User: The target is a WGR domain-containing protein from Chitinibacteraceae, possibly just one domain of it: MLFQSEDRWYRIEIDRDLFDLVVIRRWGGRKNKIHGERSQVVSSLAEATALANTYSKKRLKRGYVEINTNGSDHDNRR

The starting minibinder is: SFRFKSPEEAVRFMEAILNDPSISSRDKLLIFLGVNASIARGEKNPKKAKLLKQAGKKLQEIIEKNPNLSDKERLKIGRAFIKRVKLILEQNQ

The predicted pose of the binder on its target:
Amino acid sequence: MLFQSEDRWYRIEIDRDLFDLVVIRRWGGRKNKIHGERSQVVSSLAEATALANTYSKKRLKRGYVEINTNGSDHDNRR
Amino acid sequence: SFRFKSPEEAVRFMEAILNDPSISSRDKLLIFLGVNASIARGEKNPKKAKLLKQAGKKLQEIIEKNPNLSDKERLKIGRAFIKRVKLILEQNQ
Repeated sequence: MLFQSEDRWYRIEIDRDLFDLVVIRRWGGRKNKIHGERSQVVSSLAEATALANTYSKKRLKRGYVEINTNGSDHDNRR
Repeated sequence: SFRFKSPEEAVRFMEAILNDPSISSRDKLLIFLGVNASIARGEKNPKKAKLLKQAGKKLQEIIEKNPNLSDKERLKIGRAFIKRVKLILEQNQ
């Protein structure tokens, strides 16, 4: 999920690696500069989804808009 | 089984084992399973203990399902495992 407000972006990903699920949040600014990242290990897809929804609601409340992405519209974003 | 004064000491031990050229890559991963079991037994937060046990189970499954991994691949897995254990211990729950 990708969110944008002016020059700022915020990305939420549910990633599965060798050791199961992680919710990854990254944020940054112009030219896709990364300003920060947070990762949280979760025990289930349901928990990952609930966290992702919580973070999404917080960004929408701050005036970010969700970029509807199949990954093509804003190729320079993470 | 392993005994540590803290989970931080246990993580430092795994990092030292990872970097020890005298220990085979396979034995490193087996050591990490034992150390992780000790960390999980000592963990008072039940959610963190569950996540540690799940990570250990995944490592054990990887070792069992992939008997022919290269040293490079095993070292990569071992490093990723230590990183996962650190993340679980450090996250706020």

Where do they meet?

Advisor: The site includes the target's loop from Asp17 to Asp20, strand residues Ser39 to Val41, loop residues Val42 and Ser43, and Glu47 in a helix. The binder faces it mainly with helices 3 and 4. Every structure here, and every gain, loss or tie, is computed rather than measured.

User: What does the first trial, Lys58→Val, do?

Advisor: In helix 3, the binder's Lys58 lies against target Phe19 and Asp20. The mutation is predicted to destabilize the complex, and no reliable pose emerges. Valine probably lacks the reach, and it removes a positive charge near an aspartate.

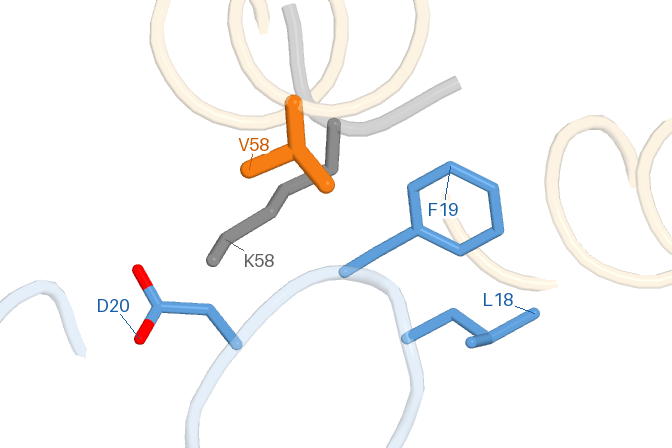
Lys58→Val near target Leu18, Phe19 and Asp20, with the old side chain gray, the new one orange and the target's residues blue. Here and below, any dashes link polar atoms that lie close in one sampled model; the discussion ignores those that don't recur across predictions.

User: And Leu87→Glu?

Advisor: This helix 4 leucine rests on target Ser39 and Val41. Computed binding goes down, with the binder's placement uncertain. Burying a charge against valine is probably costly.

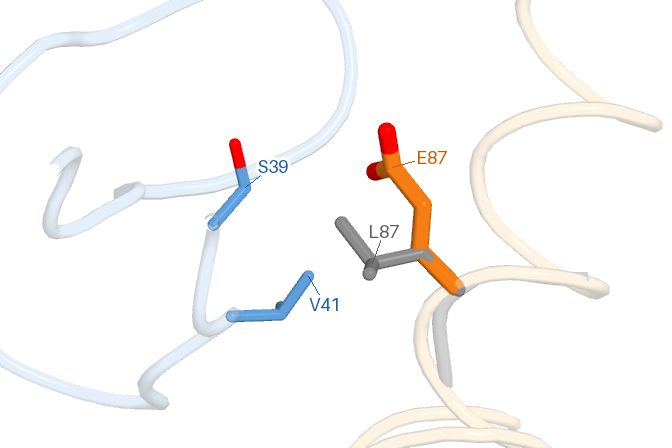
Leu87→Glu beside target Ser39 and Val41.

User: What about Phe81→Lys/Leu87→Tyr?

Advisor: Both are in helix 4, where Phe81 touches target Phe19 and Leu87 meets the strand. The pair is inferior by the score and gives no dependable pose. Two hydrophobic contacts change at once, so neither mutation can be singled out.

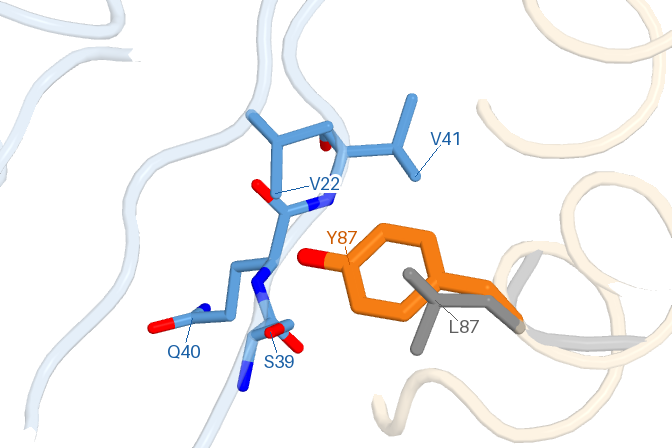
Leu87→Tyr, with the variant laid onto the parent's pose, near target Val22, Ser39, Gln40 and Val41.

User: How does Gln54→Arg/Arg84→His fare?

Advisor: Gln54, in helix 3, only grazes target Ser43. Arg84, in helix 4, forms a salt bridge with target Asp17, hydrogen-bonds to the Phe19 backbone, and touches Phe19 and Val41. The variant is predicted to bind far better and becomes the parent.

Arg54 forms a salt bridge with target Asp20 and leans on Ser43. His84 hydrogen-bonds to target Asp17 and nestles among Asp17, Phe19, Asp20 and Val41, while the binder's Ile62 loses its firm contact with target Leu18. Giving each aspartate a partner may explain the gain, but the credit cannot be divided.

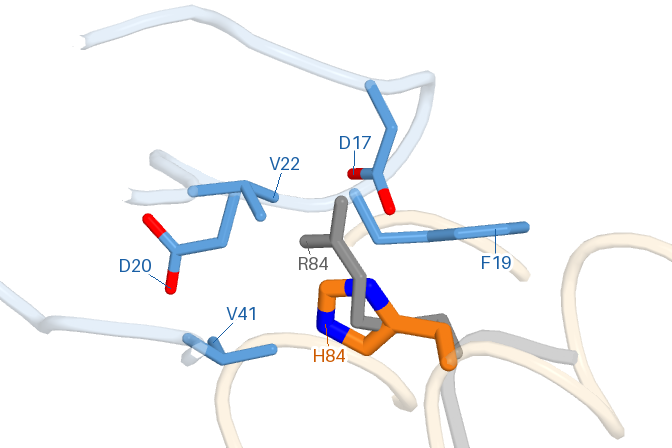
Arg84→His among target Asp17, Phe19, Asp20, Val22 and Val41.

User: What happens with Glu90→Lys?

Advisor: Glu90, in helix 4, has no lasting contact with the target. Computed binding stays about level, so the parent stands. Lysine finds no partner either, which probably explains why reversing the charge matters little.

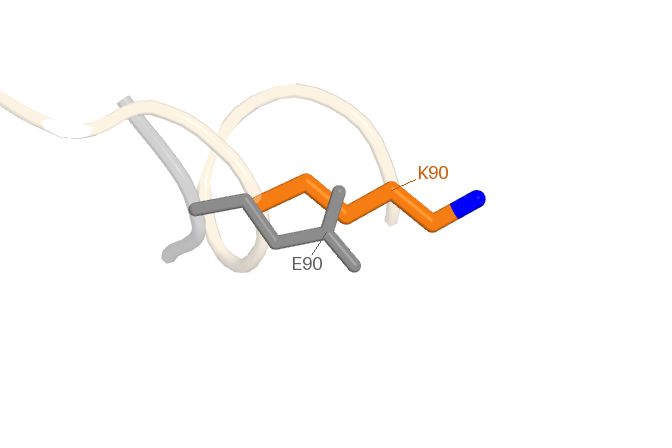
Glu90→Lys, with no target residue close enough to draw.

User: And Leu87→Tyr alone?

Advisor: The parent's leucine still covers target Ser39 and Val41. Tyrosine is predicted to bind far worse, and the pose becomes unreliable. Its ring may be too bulky for the space against the strand.

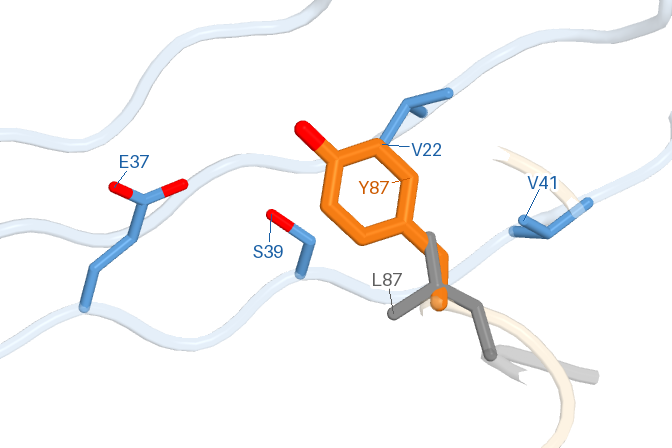
Leu87→Tyr near target Val22, Glu37, Ser39 and Val41.

User: What does Leu51→Lys do?

Advisor: Leu51, in helix 3, spans target Val41, Val42 and Ser43. Computed binding falls. Lysine keeps touching Val41, hydrogen-bonds to its backbone and forms a salt bridge with target Glu47, but loses Val42 and Ser43. The polar gains apparently do not repay the lost hydrophobic cover.

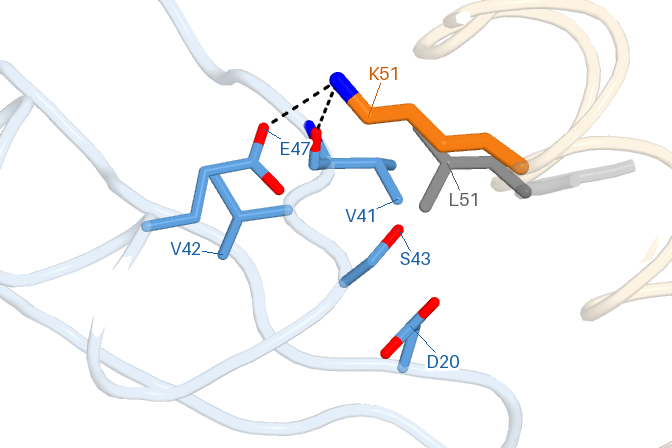
Leu51→Lys near target Asp20, Val41, Val42, Ser43 and Glu47.

User: How about Asn92→Thr?

Advisor: Asn92, in the binder's tail, just brushes target Gln40. The score is essentially unchanged, and the parent stays. Threonine makes no steady contact, so that light touch seems dispensable.

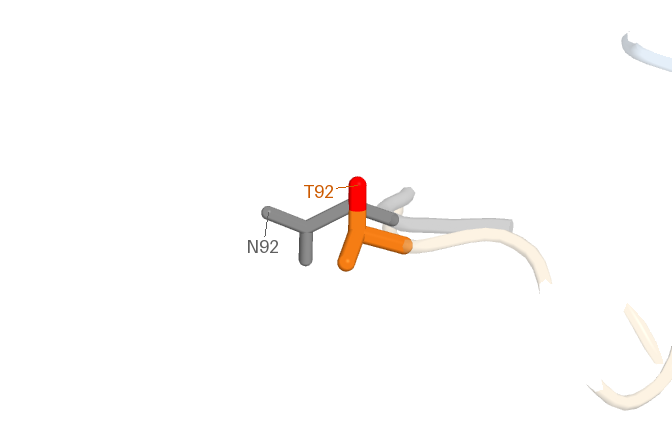
Asn92→Thr, with no target residue within drawing range.

User: And Ile62→Tyr?

Advisor: In the parent, this helix 3 isoleucine skims target Leu18 and Phe19. The variant is inferior by the score. Tyrosine settles against Leu18 but no longer touches Phe19. The larger ring may fit poorly, though the contacts give no clear explanation.

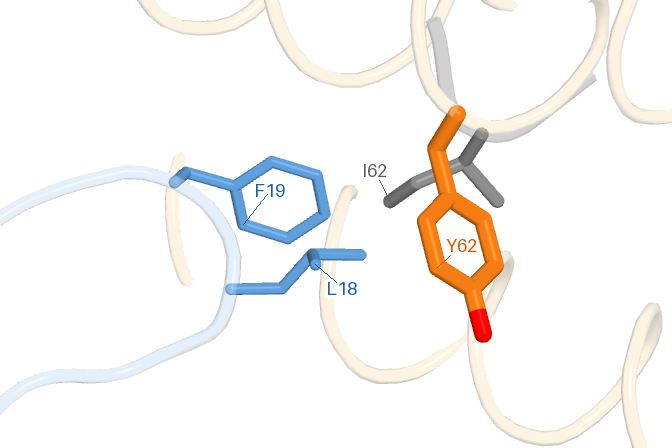
Ile62→Tyr beside target Leu18 and Phe19.

User: What comes of Ala80→Glu?

Advisor: Ala80, in helix 4, also lightly touches target Leu18 and Phe19. The predicted effect is neutral, and alanine stays. Glutamate lies against Leu18, perhaps leaving its charge in water, with no evident benefit.

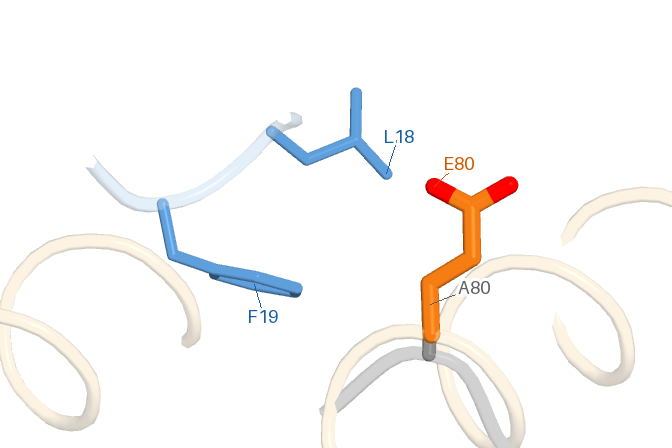
Ala80→Glu beside target Leu18 and Phe19.

User: What about Leu51→Glu?

Advisor: This is the leucine over target Val41, Val42 and Ser43. The mutation is predicted to destabilize the complex greatly, leaving no trustworthy pose. Like lysine, glutamate puts a charge on a largely hydrophobic patch, and repulsion from target Asp20 or Glu47 may add to the cost.

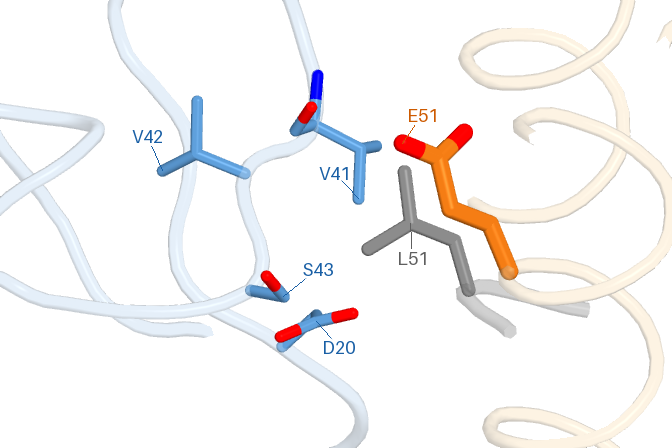
Leu51→Glu near target Asp20, Val41, Val42 and Ser43.

User: And Ala55→Gly?

Advisor: Ala55, in helix 3, makes glancing contact with target Phe19. Computed binding goes up, and this becomes the parent. Glycine still only grazes Phe19, but the binder's Ala80 now sits firmly against that ring. Glycine usually costs helix stability, yet removing the methyl group may let the ring settle deeper between the helices.

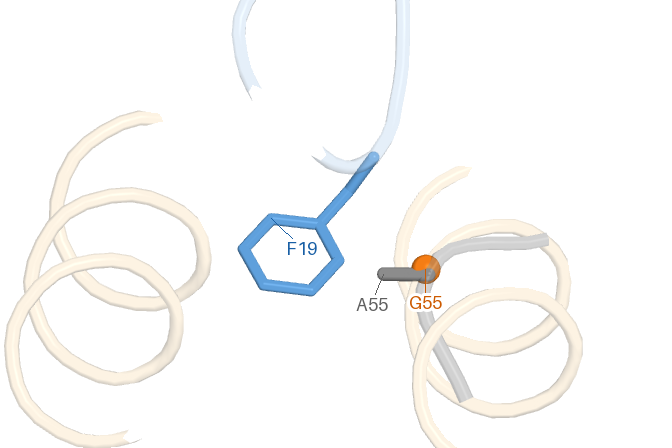
Ala55→Gly beside target Phe19.

User: How does Phe81→Asn do?

Advisor: The binder's Phe81 lies against target Phe19. Asparagine is predicted to bind worse. It keeps the contact, but a small polar amide is probably a poorer neighbor for an aromatic ring.

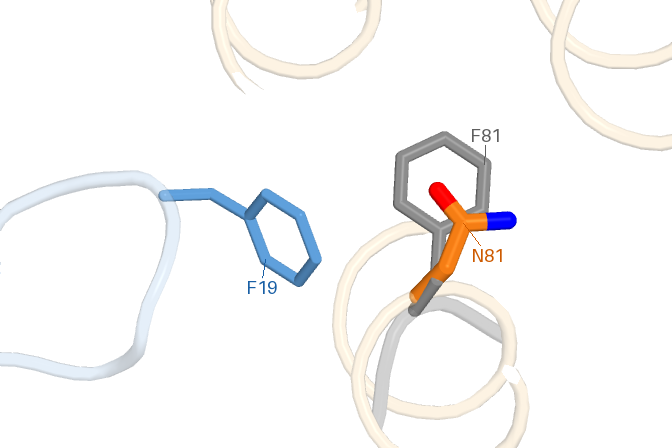
Phe81→Asn beside target Phe19.

User: What about Lys47→Tyr?

Advisor: The binder's Lys47, in helix 3, has no persistent target contact. The mutation is predicted to stabilize the complex and is carried forward. Tyrosine hydrogen-bonds to the target's Ser43 backbone and to target Glu47, which it also lies against. A rigid ring with a hydroxyl seems to suit this polar edge, extending the interface.

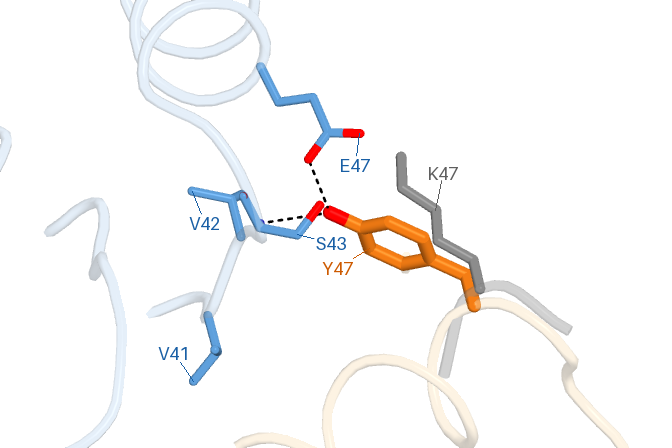
Binder Lys47→Tyr near target Val41, Val42, Ser43 and Glu47.

User: And Leu59→Met?

Advisor: Leu59, in helix 3, presses on target Phe19. The two designs are about equal by the score, so leucine remains. Methionine keeps the contact, suggesting that a hydrophobic chain of similar size serves equally well.

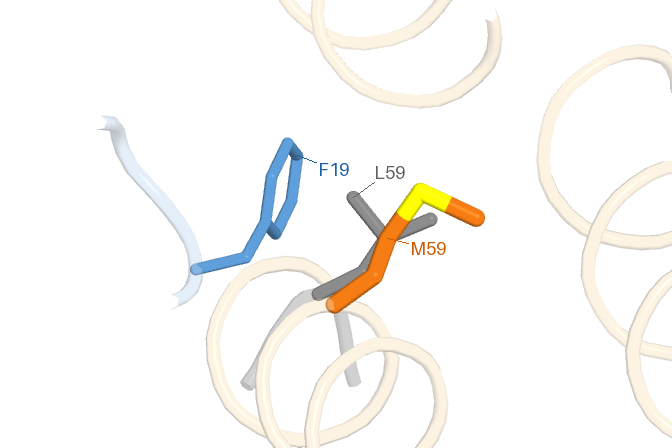
Leu59→Met beside target Phe19.

User: What does Tyr47→Arg/Gly55→Lys do?

Advisor: The binder's Tyr47 hydrogen-bonds to target Ser43 and Glu47, and Gly55 grazes target Phe19. Computed binding drops sharply, and the binder has no well-defined placement. Arginine may fail to replace the tyrosine's contacts, and lysine may crowd Phe19, but their effects cannot be separated.

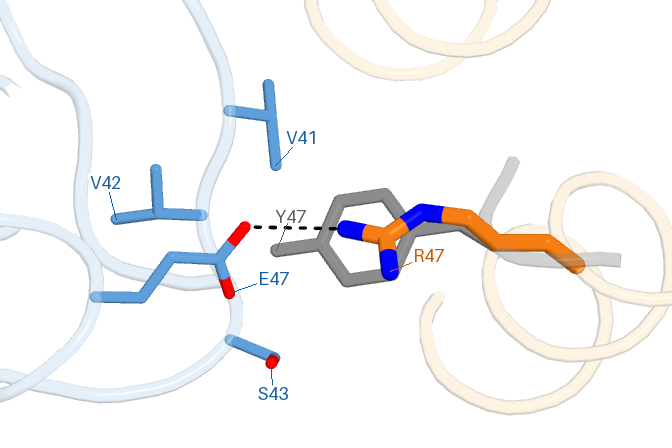
Binder Tyr47→Arg near target Val41, Val42, Ser43 and Glu47.

User: And Leu87→Ile?

Advisor: Leucine here contacts target Ser39 and Val41. Isoleucine is superior by the score and is kept. It retains both contacts and adds target Gln40. Unlike glutamate or tyrosine, it preserves leucine's size and nonpolar character, and its branching probably fits the strand more closely.

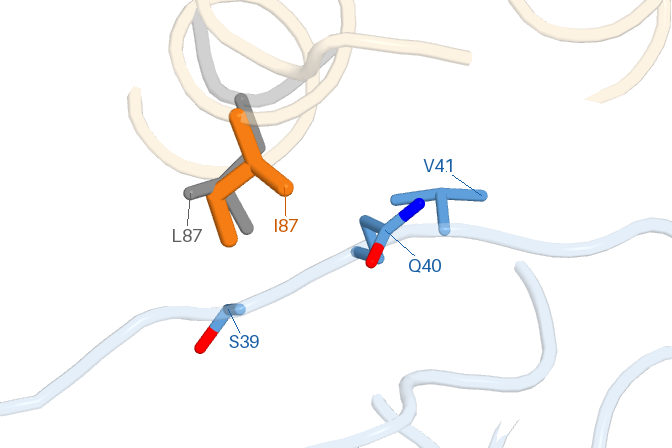
Leu87→Ile against target Ser39, Gln40 and Val41.

User: Which design is best overall?

Advisor: That last variant, carrying Lys47→Tyr/Gln54→Arg/Ala55→Gly/Arg84→His/Leu87→Ile. It is predicted to bind far better than the start, with a confidently modelled interface. Its sequence is: SFRFKSPEEAVRFMEAILNDPSISSRDKLLIFLGVNASIARGEKNPYKAKLLKRGGKKLQEIIEKNPNLSDKERLKIGRAFIKHVKIILEQNQ

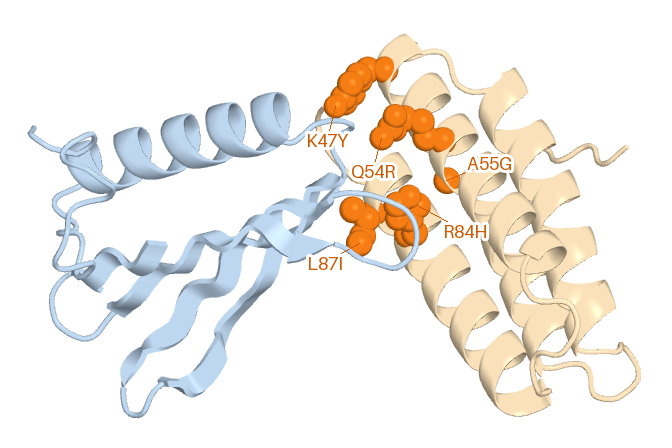
The final complex, with the target pale blue, the binder pale orange and the side chains that differ from the start as orange spheres.

User: So what does this target want from a binder?

Advisor: The predictions favor close, mostly nonpolar packing around target Phe19 and Val41. Phe19 is enclosed by the binder's Leu59, Ile62, Ala80, Phe81 and the long chain of Lys58, with Gly55 apparently making room. Methionine is tolerated at 59. Val41 and its neighbors suit medium aliphatic side chains, namely binder Leu51, Ile87 and Ile88, while binder Gln91 hydrogen-bonds to the Val41 backbone.

Around these patches, the predictions favor well-placed polar partners: binder Arg54 for target Asp20 and binder His84 for target Asp17, supported only as a pair, and binder Tyr47 for target Ser43 and Glu47.

They disfavor either charge at binder position 51, valine at 58, tyrosine at 62, asparagine at 81, and glutamate or tyrosine at 87. The changes tried at 80, 90 and 92 make little difference. As Lys51 suggests, a new salt bridge may not be worth the hydrophobic packing it displaces.